# Side-chain changes in a nanobody against a Methanocella DGC domain protein

Target, a DGC domain protein from Methanocella: MGTNSSDGTIALLTCSSPSNAGRIAIRAAVTLLQFNPGRMEWAQLKQPIEDIEEVARSADKILIIDGCPTCCVEKKLGEMGMKADGHVIVTDLLGITKSMADIKGEEVRKVIEAIDRL

Starting nanobody (VHH): QVQLVESGGGLVQAGGSLRLSCTASGRTSELDAMAWFRQAPGKERDRVSAITLDFNITWYHDSVKGRFTISRDNAKNTVYLQMNSLKPEDTAVYYCAARDKGSRPGIDYADYWGQGTQVTVSS

Modelled complex:
């Protein structure tokens, strides 16, 4: 599984949107960090570019969770001359519309499962 | 402060089942996850399973997937580890652990630990 490799570290990059899709991405990231201590580092798009770049460059593998097809995280990574090893888009994965609705545990669970498969 | 009390350990034949329980008391509203770890003689302590206290999202070590199930009761202060199809290599002291909200992942995986309960699986 992508998050349980016995070697190497993972950078997990997420959007920071307040929408349902963004909150699902952030909640999934927090949970993945909880389950992968010492193996995963997390950065959000709202952070300074140098912090995002440090997290991405220090890892052996880069995984992205974007909230919607605009793919702001992927674009930011491309601006830094880097490419993700795996990419999940929340609205596409779940078949949901971006909104301000409350998020559900099953939505977060599905994103985590998708990341684990990468 | 949080106190964790485990129960349900014992001796069982290979292929058998046990259910461990862990009850948390004290300032439990500050917890965001609970977990089971195990340690066999001469080995490092390994995380076996974990559950988040917000959405009940579960995690399992590959060695126990499909055989062990972590769950909570409706009171939310007790977690269980149902252990099926037990193997001799599952023999260990099993520890309940819990984590405070806002703790960052890292070298300190849990903020509170139980005393442990022995599980012995014989051939």
């Amino acid at each position: 599984m992508g998050t349980n490799s016995s070697d190497g570290t993972i950078a997990l990059l997420t959007c920071s949107s307040p929408s349902n899709a963004g909150r699902i991405a952030i909640r999934a990231a927090v949970t993945l960090l909880q389950f992968n201590p010492g193996r995963m580092e997390w950065a959000q798009l709202k952070q300074p570019i140098e912090d995002i770049e440090e997290v991405a460059r220090s890892a052996d593998k880069i995984l992205i969770i974007d909230g919607c097809p605009t793919c702001c995280v992927e674009k930011k990574l491309g601006e830094m001359g880097m490419k993700a090893d795996g990419h999940v888009i929340v609205t596409d994965l779940l078949g949901i519309t971006k909104s301000m609705a409350d998020i559900k545990g099953e939505e977060v669970r599905k994103v985590i499962e998708a990341i684990d498969r990468l | 402060q949080v106190q964790l009390v485990e129960s349900g350990g014992g001796l069982v034949q290979a292929g058998g089942s046990l259910r461990l329980s862990c009850t948390a008391s004290g300032r439990t509203s500050e917890l965001d996850a609970m977990a089971w770890f195990r340690q066999a003689p001469g080995k490092e302590r390994d995380r076996v399973s974990a559950i988040t206290l917000d959405f009940n999202i579960t995690w399992y070590h590959d060695s126990v997937k499909g055989r062990f199930t972590i769950s909570r009761d409706n009171a939310k202060n007790t977690v269980y580890l149902q252990m099926n199809s037990l193997k001799p290599e599952d023999t260990a002291v099993y520890y309940c652990a819990a984590r405070d909200k806002g703790s960052r992942p890292g070298i300190d995986y849990a903020d509170y630990w139980g005393q442990g309960t022995q599980v012995t699986v014989s051939s």

The target site was largely helical, comprising Arg27, Thr31, Leu33, Gln34 and Phe35 in one stretch and Gly105, Val108, Arg109 and Ile112 in another, with Pro37, Ile103 and Lys104 in loops. The binder met it with all three complementarity-determining regions (CDRs) and framework Arg47. Numbering is sequential along each chain rather than by an antibody scheme.

All structures were models, and all effects on binding were predicted from them rather than measured. Each trial was compared with the parent, the best design up to that point.

## Trial 1: Tyr109→Thr

The predicted verdict on Tyr109→Thr in CDR3 was neutral, and the parent stayed. Tyrosine had rested on target Pro37, whereas threonine found no stable partner, and binder Arg47 lost its packing against target Phe35. Both contacts appeared dispensable.

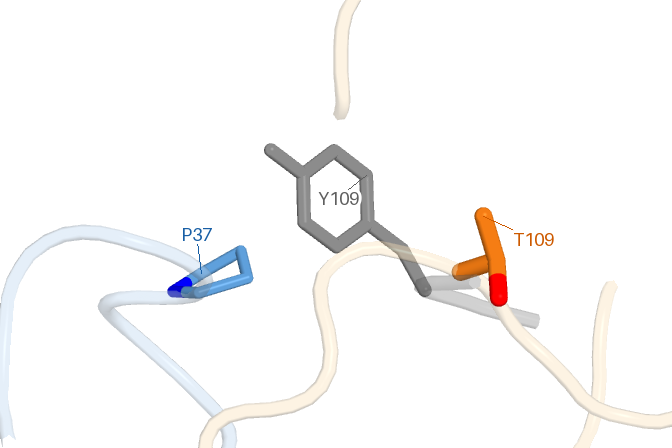
Tyr109→Thr near Pro37, with the old side chain gray, the new one orange and target residues blue. In every panel, a dashed line is a polar contact in that particular model; the description keeps to bonds found in a majority of the models.

## Trial 2: Asp54→Glu

Given Asp54→Glu in CDR2, the variant was expected to surpass the parent in binding, and it became the new parent. Both acids formed a salt bridge with target Arg27, so the contacts alone did not explain the gain. Glutamate's extra methylene may have let the charges meet with less strain.

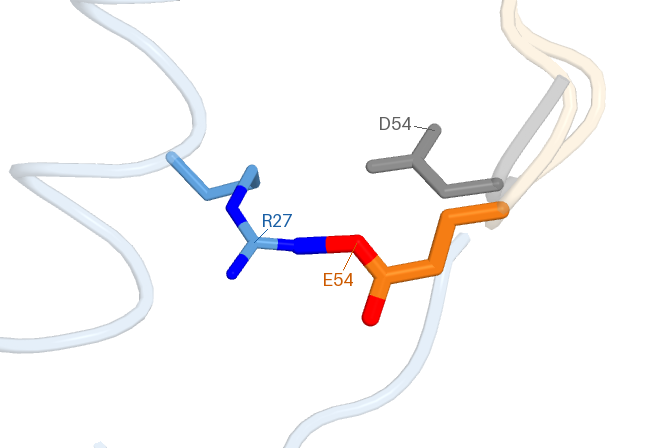
Asp54→Glu beside target Arg27.

## Trial 3: Glu54→Trp

Where Glu54→Trp was made, predicted affinity fell steeply, and glutamate was kept. The variant could not be placed reliably on the target. A bulky, neutral indole cannot form a salt bridge with target Arg27, which probably contributed to the loss.

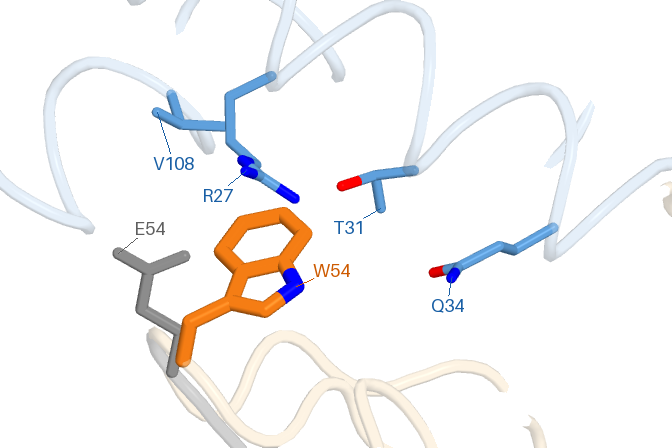
Glu54→Trp with target Arg27, Thr31, Gln34 and Val108.

## Trial 4: Gly106→Met

For Gly106→Met in CDR3, the predicted binding outlook was very negative, so the change was dropped. Glycine had grazed target Pro37 and Gly38; methionine made no lasting contact, although binder Ile107 now leaned on that proline. Glycine permits backbone angles that other residues resist, and the loop may have needed that freedom.

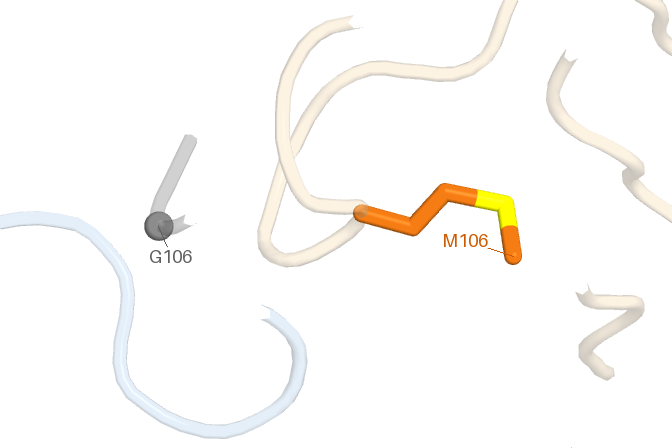
Gly106→Met, with the old binder superimposed on the new pose.

## Trial 5: Trp59→Asn

The predicted effect of Trp59→Asn in CDR2 was weaker binding, and tryptophan stayed. Both residues touched target Phe35, but a small polar amide presumably covered that ring less well than a broad indole.

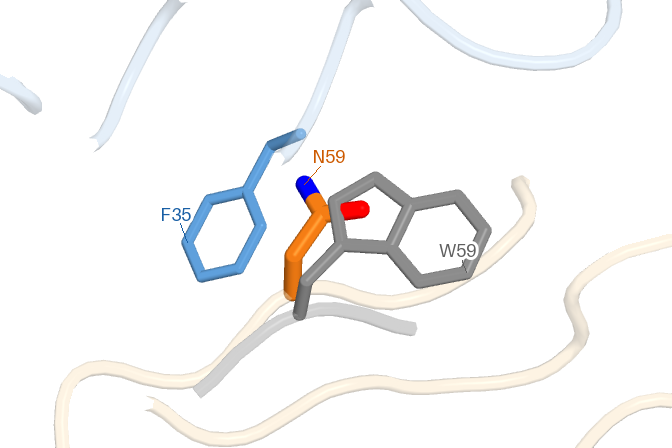
Trp59→Asn beside target Phe35.

## Trial 6: Ile57→Glu

With Ile57→Glu in CDR2, computed affinity was far lower than the parent's, and the change was discarded. Isoleucine had nestled against target Phe35, Val108 and Ile112, while the glutamate variant yielded no trustworthy binding pose. Burying a charge among these nonpolar groups would probably cost hydration with little in return.

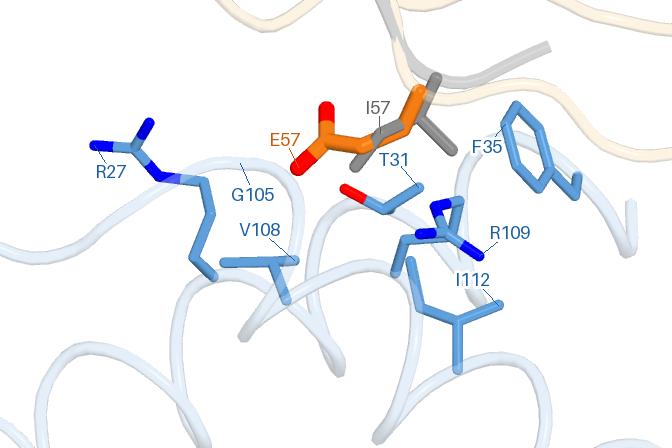
Ile57→Glu amid target residues including Phe35, Val108 and Ile112.

## Trial 7: Phe55→Leu

The predicted verdict on Phe55→Leu in CDR2 was a large loss, leaving the parent in place. The ring had spread across target Arg27, Ile103, Lys104, Gly105 and Val108; leucine reached only Arg27 and Gly105. Glycine leaves a helix surface open, and a flat ring seemed to cover this patch better than a branched chain.

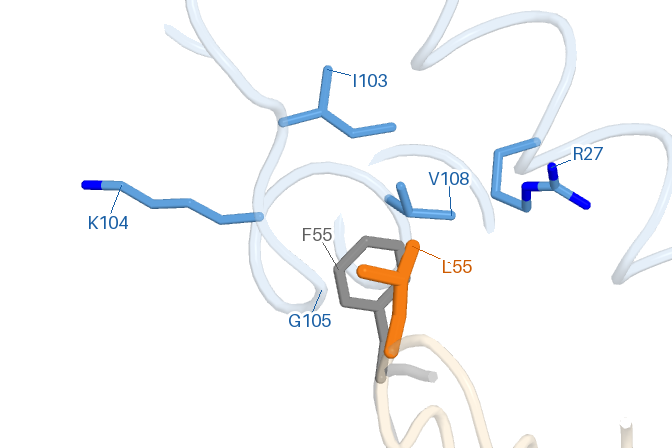
Phe55→Leu with target Arg27, Ile103, Lys104, Gly105 and Val108.

## Trial 8: Ile57→Val

Given Ile57→Val, the variant was expected to fall far short of the parent, and it was set aside. Valine touched target Thr31 and Ile112 but missed Phe35 and Val108, and binder Thr52 also lost contact with that phenylalanine. Removing just one carbon apparently loosened the whole hydrophobic cluster.

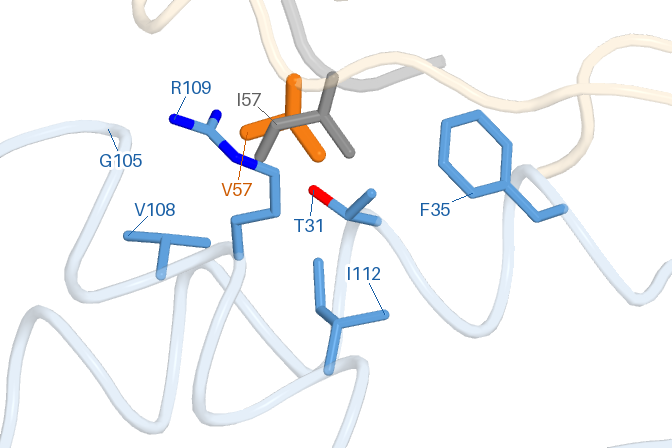
Ile57→Val with target Thr31, Phe35, Val108 and Ile112 among the surrounding residues.

## Trial 9: Asn56→Ser

Where Asn56→Ser was made in CDR2, predicted affinity was preserved, and the parent stood. Either small polar residue only brushed target Arg109, suggesting that this side chain contributed little.

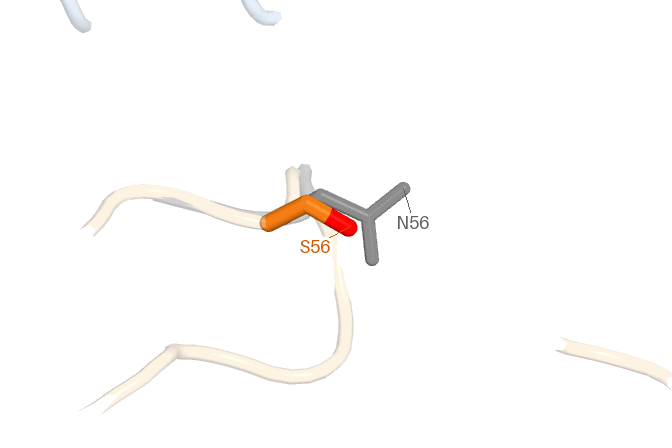
Asn56→Ser, with no target residue near enough to draw.

## Trial 10: Ile107→Leu

For Ile107→Leu in CDR3, the computed binding outlook was neutral, so isoleucine remained. Both isomers merely skimmed target Pro37, and moving the branch point evidently had little packing to disturb.

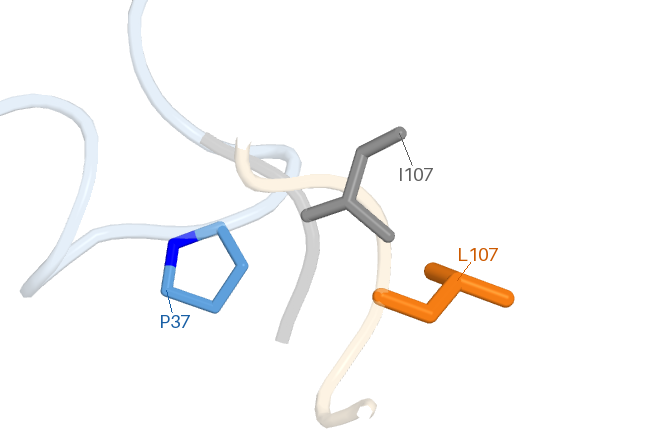
Ile107→Leu near target Pro37, with the old binder overlaid on the new pose.

## Trial 11: Phe55→His

The expected effect of Phe55→His was much weaker binding, and phenylalanine was retained. No dependable pose emerged for the variant. Histidine is aromatic but smaller and more polar, so taken with leucine it suggested that the patch around target Gly105 and Val108 favored a ring both broad and nonpolar.

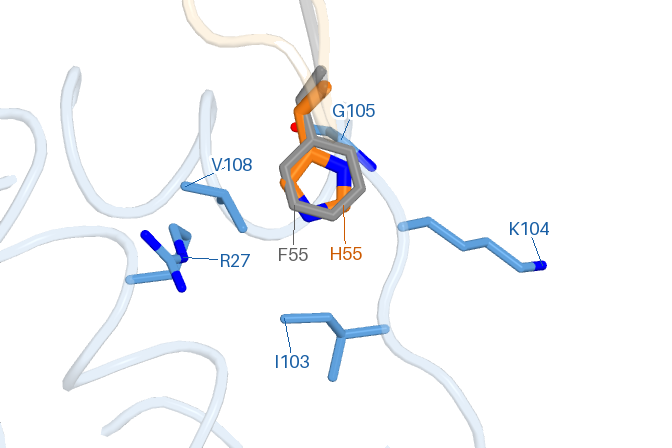
Phe55→His with target Arg27, Ile103, Lys104, Gly105 and Val108.

## Trial 12: Trp59→Leu

With Trp59→Leu, computed affinity dropped far below the parent's, and the change was abandoned. Leucine still met target Phe35, but binder Ile57 no longer did. Since nonpolar leucine fared even worse than asparagine, hydrophobicity alone seemed insufficient; the indole's size and shape may have organized the neighboring packing.

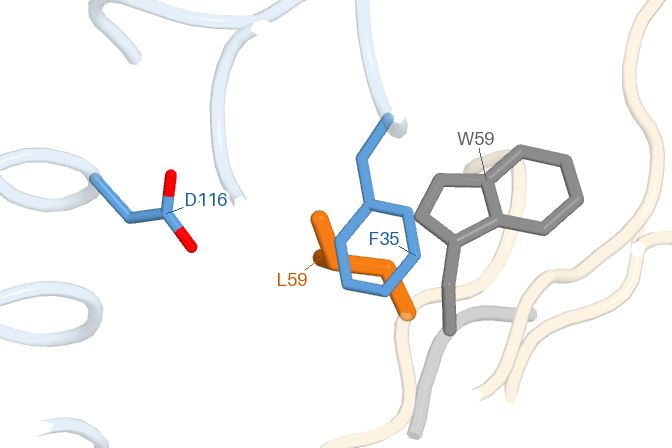
Trp59→Leu with target Phe35 and Asp116.

## Trial 13: Ile107→Val

The predicted verdict on Ile107→Val was neutral, and the parent was unchanged. The faint contact with target Pro37 disappeared. The same shortening had been costly at binder position 57, probably because that side chain was far more engaged with the target.

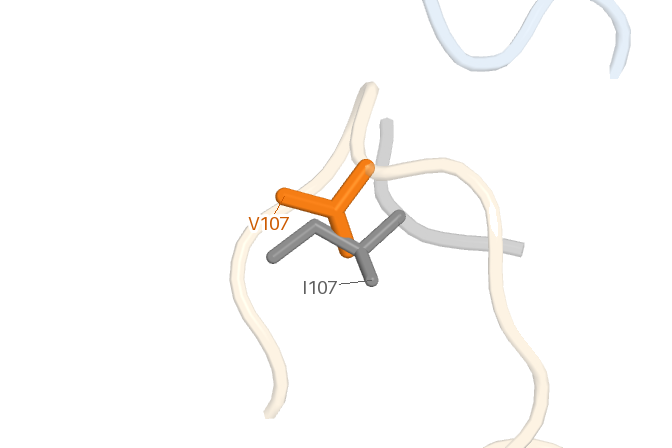
Ile107→Val, with no target residue close enough to show.

## Trial 14: Ile57→Phe

Given Ile57→Phe, the variant was expected roughly to equal the parent, which was kept. The ring retained target Phe35, Val108 and Ile112 and added Thr31, Gly105 and Arg109, while binder Arg104 gained a salt bridge to target Glu41. The position evidently had room for a larger hydrophobe, but the contacts did not explain why these additions brought no benefit.

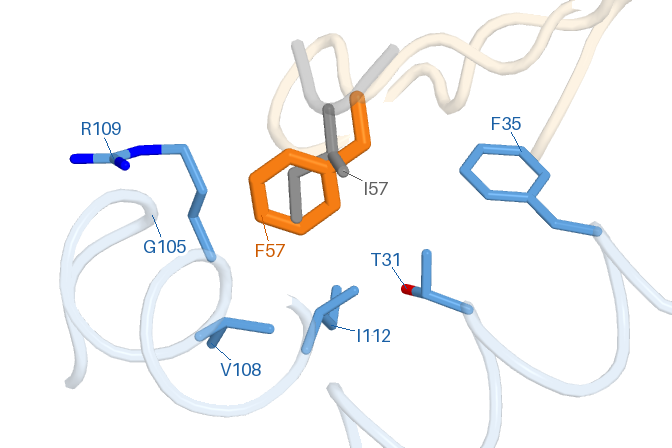
Ile57→Phe with target Thr31, Phe35, Gly105, Val108, Arg109 and Ile112.

## Trial 15: Thr52→Ile

Where Thr52→Ile was made in CDR2, predicted affinity held steady, and the change was not adopted. Both residues lay against target Phe35, so threonine's hydroxyl seemed unnecessary. Binder Arg99 and the Ile107 backbone gained hydrogen bonds to target Gln34, and binder Ile107 also reached target Phe35. Binder Arg47, however, lost its bond to the backbone of target Gln34, perhaps offsetting these gains.

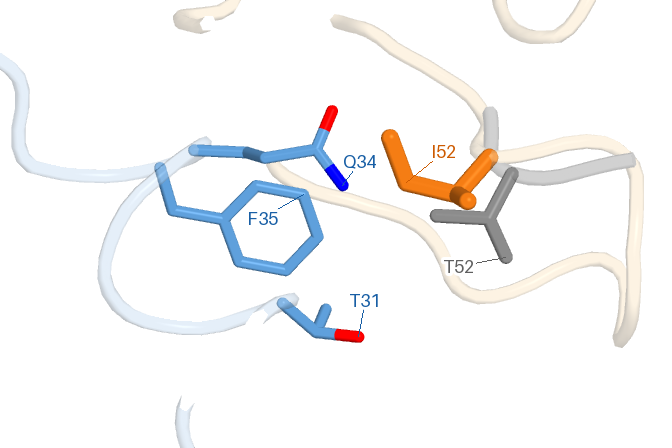
Thr52→Ile with target Thr31, Gln34 and Phe35.

## Trial 16: Arg99→Lys

For Arg99→Lys in CDR3, the predicted binding outlook was positive, and the variant became the parent. Either residue only grazed target Gln34, but the backbones of binder Gly106 and Ile107 now hydrogen-bonded to it, while binder Arg47 let go of that glutamine's backbone. The slimmer lysine may have let CDR3 settle against the target. Trial 15 had shown a similar exchange without a gain, though it lacked the bond from binder Gly106.

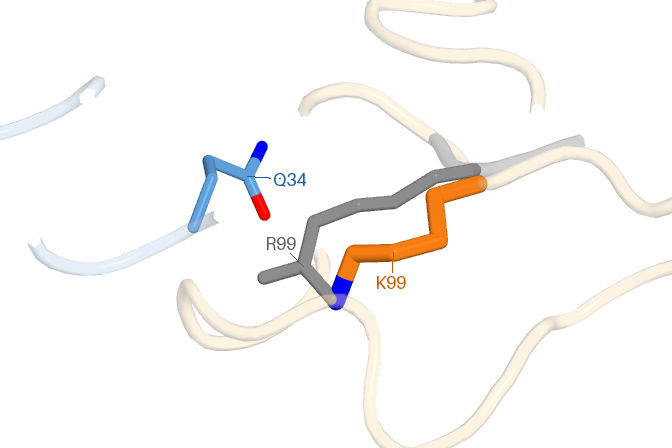
Arg99→Lys near target Gln34.

## Trial 17: Ile107→Ser

The predicted effect of Ile107→Ser was weaker binding, so isoleucine stayed. In this parent it packed against target Gln34 and Phe35, besides making its backbone bond. Serine kept none of this and just brushed target Pro37, and binder Gly106 lost its bond too. A nonpolar side chain probably held the loop in place, although the tolerated leucine and valine had been tried only in the earlier parent.

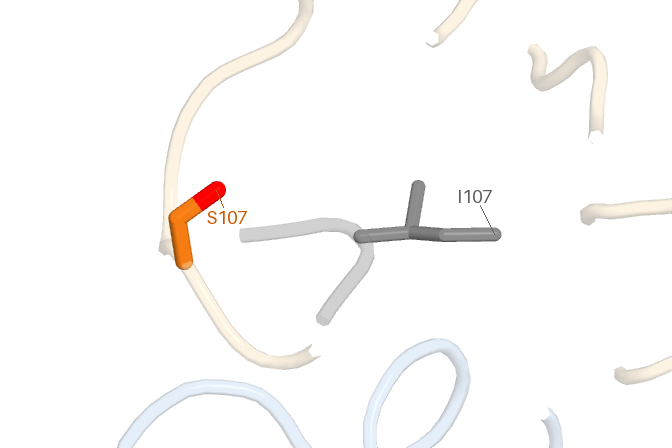
Ile107→Ser, with the old binder superimposed on the new pose.

## Trial 18: Phe55→Leu

With Phe55→Leu, now in the Lys99 background, computed affinity was lower than the parent's, and the change was dropped. Leucine touched target Arg27 and Gly105 but gave up the ring's contacts with Ile103, Lys104 and Val108. The penalty was milder than in trial 7, yet it again pointed to poorer coverage of this patch.

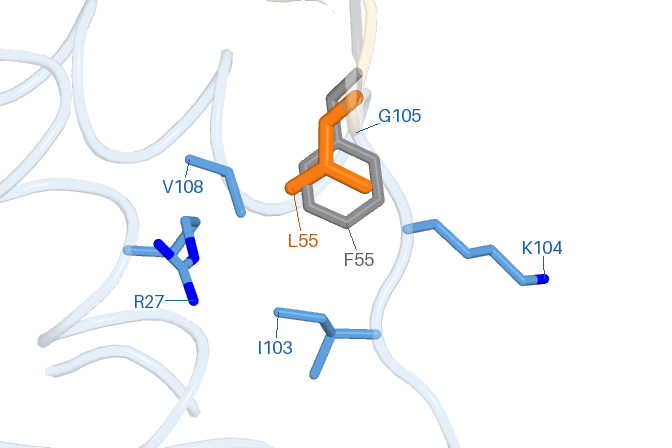
Phe55→Leu with target Arg27, Ile103, Lys104, Gly105 and Val108.

## The final design

The best design carried Asp54→Glu + Arg99→Lys. It was predicted to bind far better than the starting nanobody, with a confidently modelled interface.

Final sequence: QVQLVESGGGLVQAGGSLRLSCTASGRTSELDAMAWFRQAPGKERDRVSAITLEFNITWYHDSVKGRFTISRDNAKNTVYLQMNSLKPEDTAVYYCAAKDKGSRPGIDYADYWGQGTQVTVSS

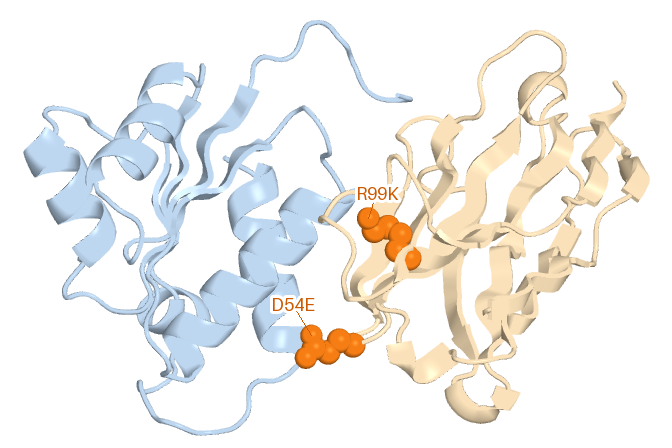
The final complex, with the target pale blue, the binder pale orange and the side chains that differ from the start as orange spheres.

## What this target wants from a binder

The predictions favored a hydrophobic CDR2 surface wrapped around target Phe35 and the helix bearing Val108 and Ile112. On the binder, that meant phenylalanine at 55, isoleucine or phenylalanine at 57, and tryptophan at 59. Beside this cluster, target Arg27 was best served by an acid at binder position 54, with glutamate preferred to aspartate.

In CDR3, the models favored Lys99, Gly106 and a nonpolar residue at 107, an arrangement that brought the loop's backbone to target Gln34. Binder Asp32 also hydrogen-bonded to that glutamine, and binder Arg47 to the backbone of target Phe35, but neither was varied. Binder positions 52, 56 and 109 each tolerated the substitution tried.

The predictions argued against shrinking the side chains at binder positions 55, 57 or 59, placing an acid at 57, trading the acid at 54 for neutral bulk, giving 106 a long side chain, or making 107 small and polar. Extra contacts alone did not ensure better predicted binding.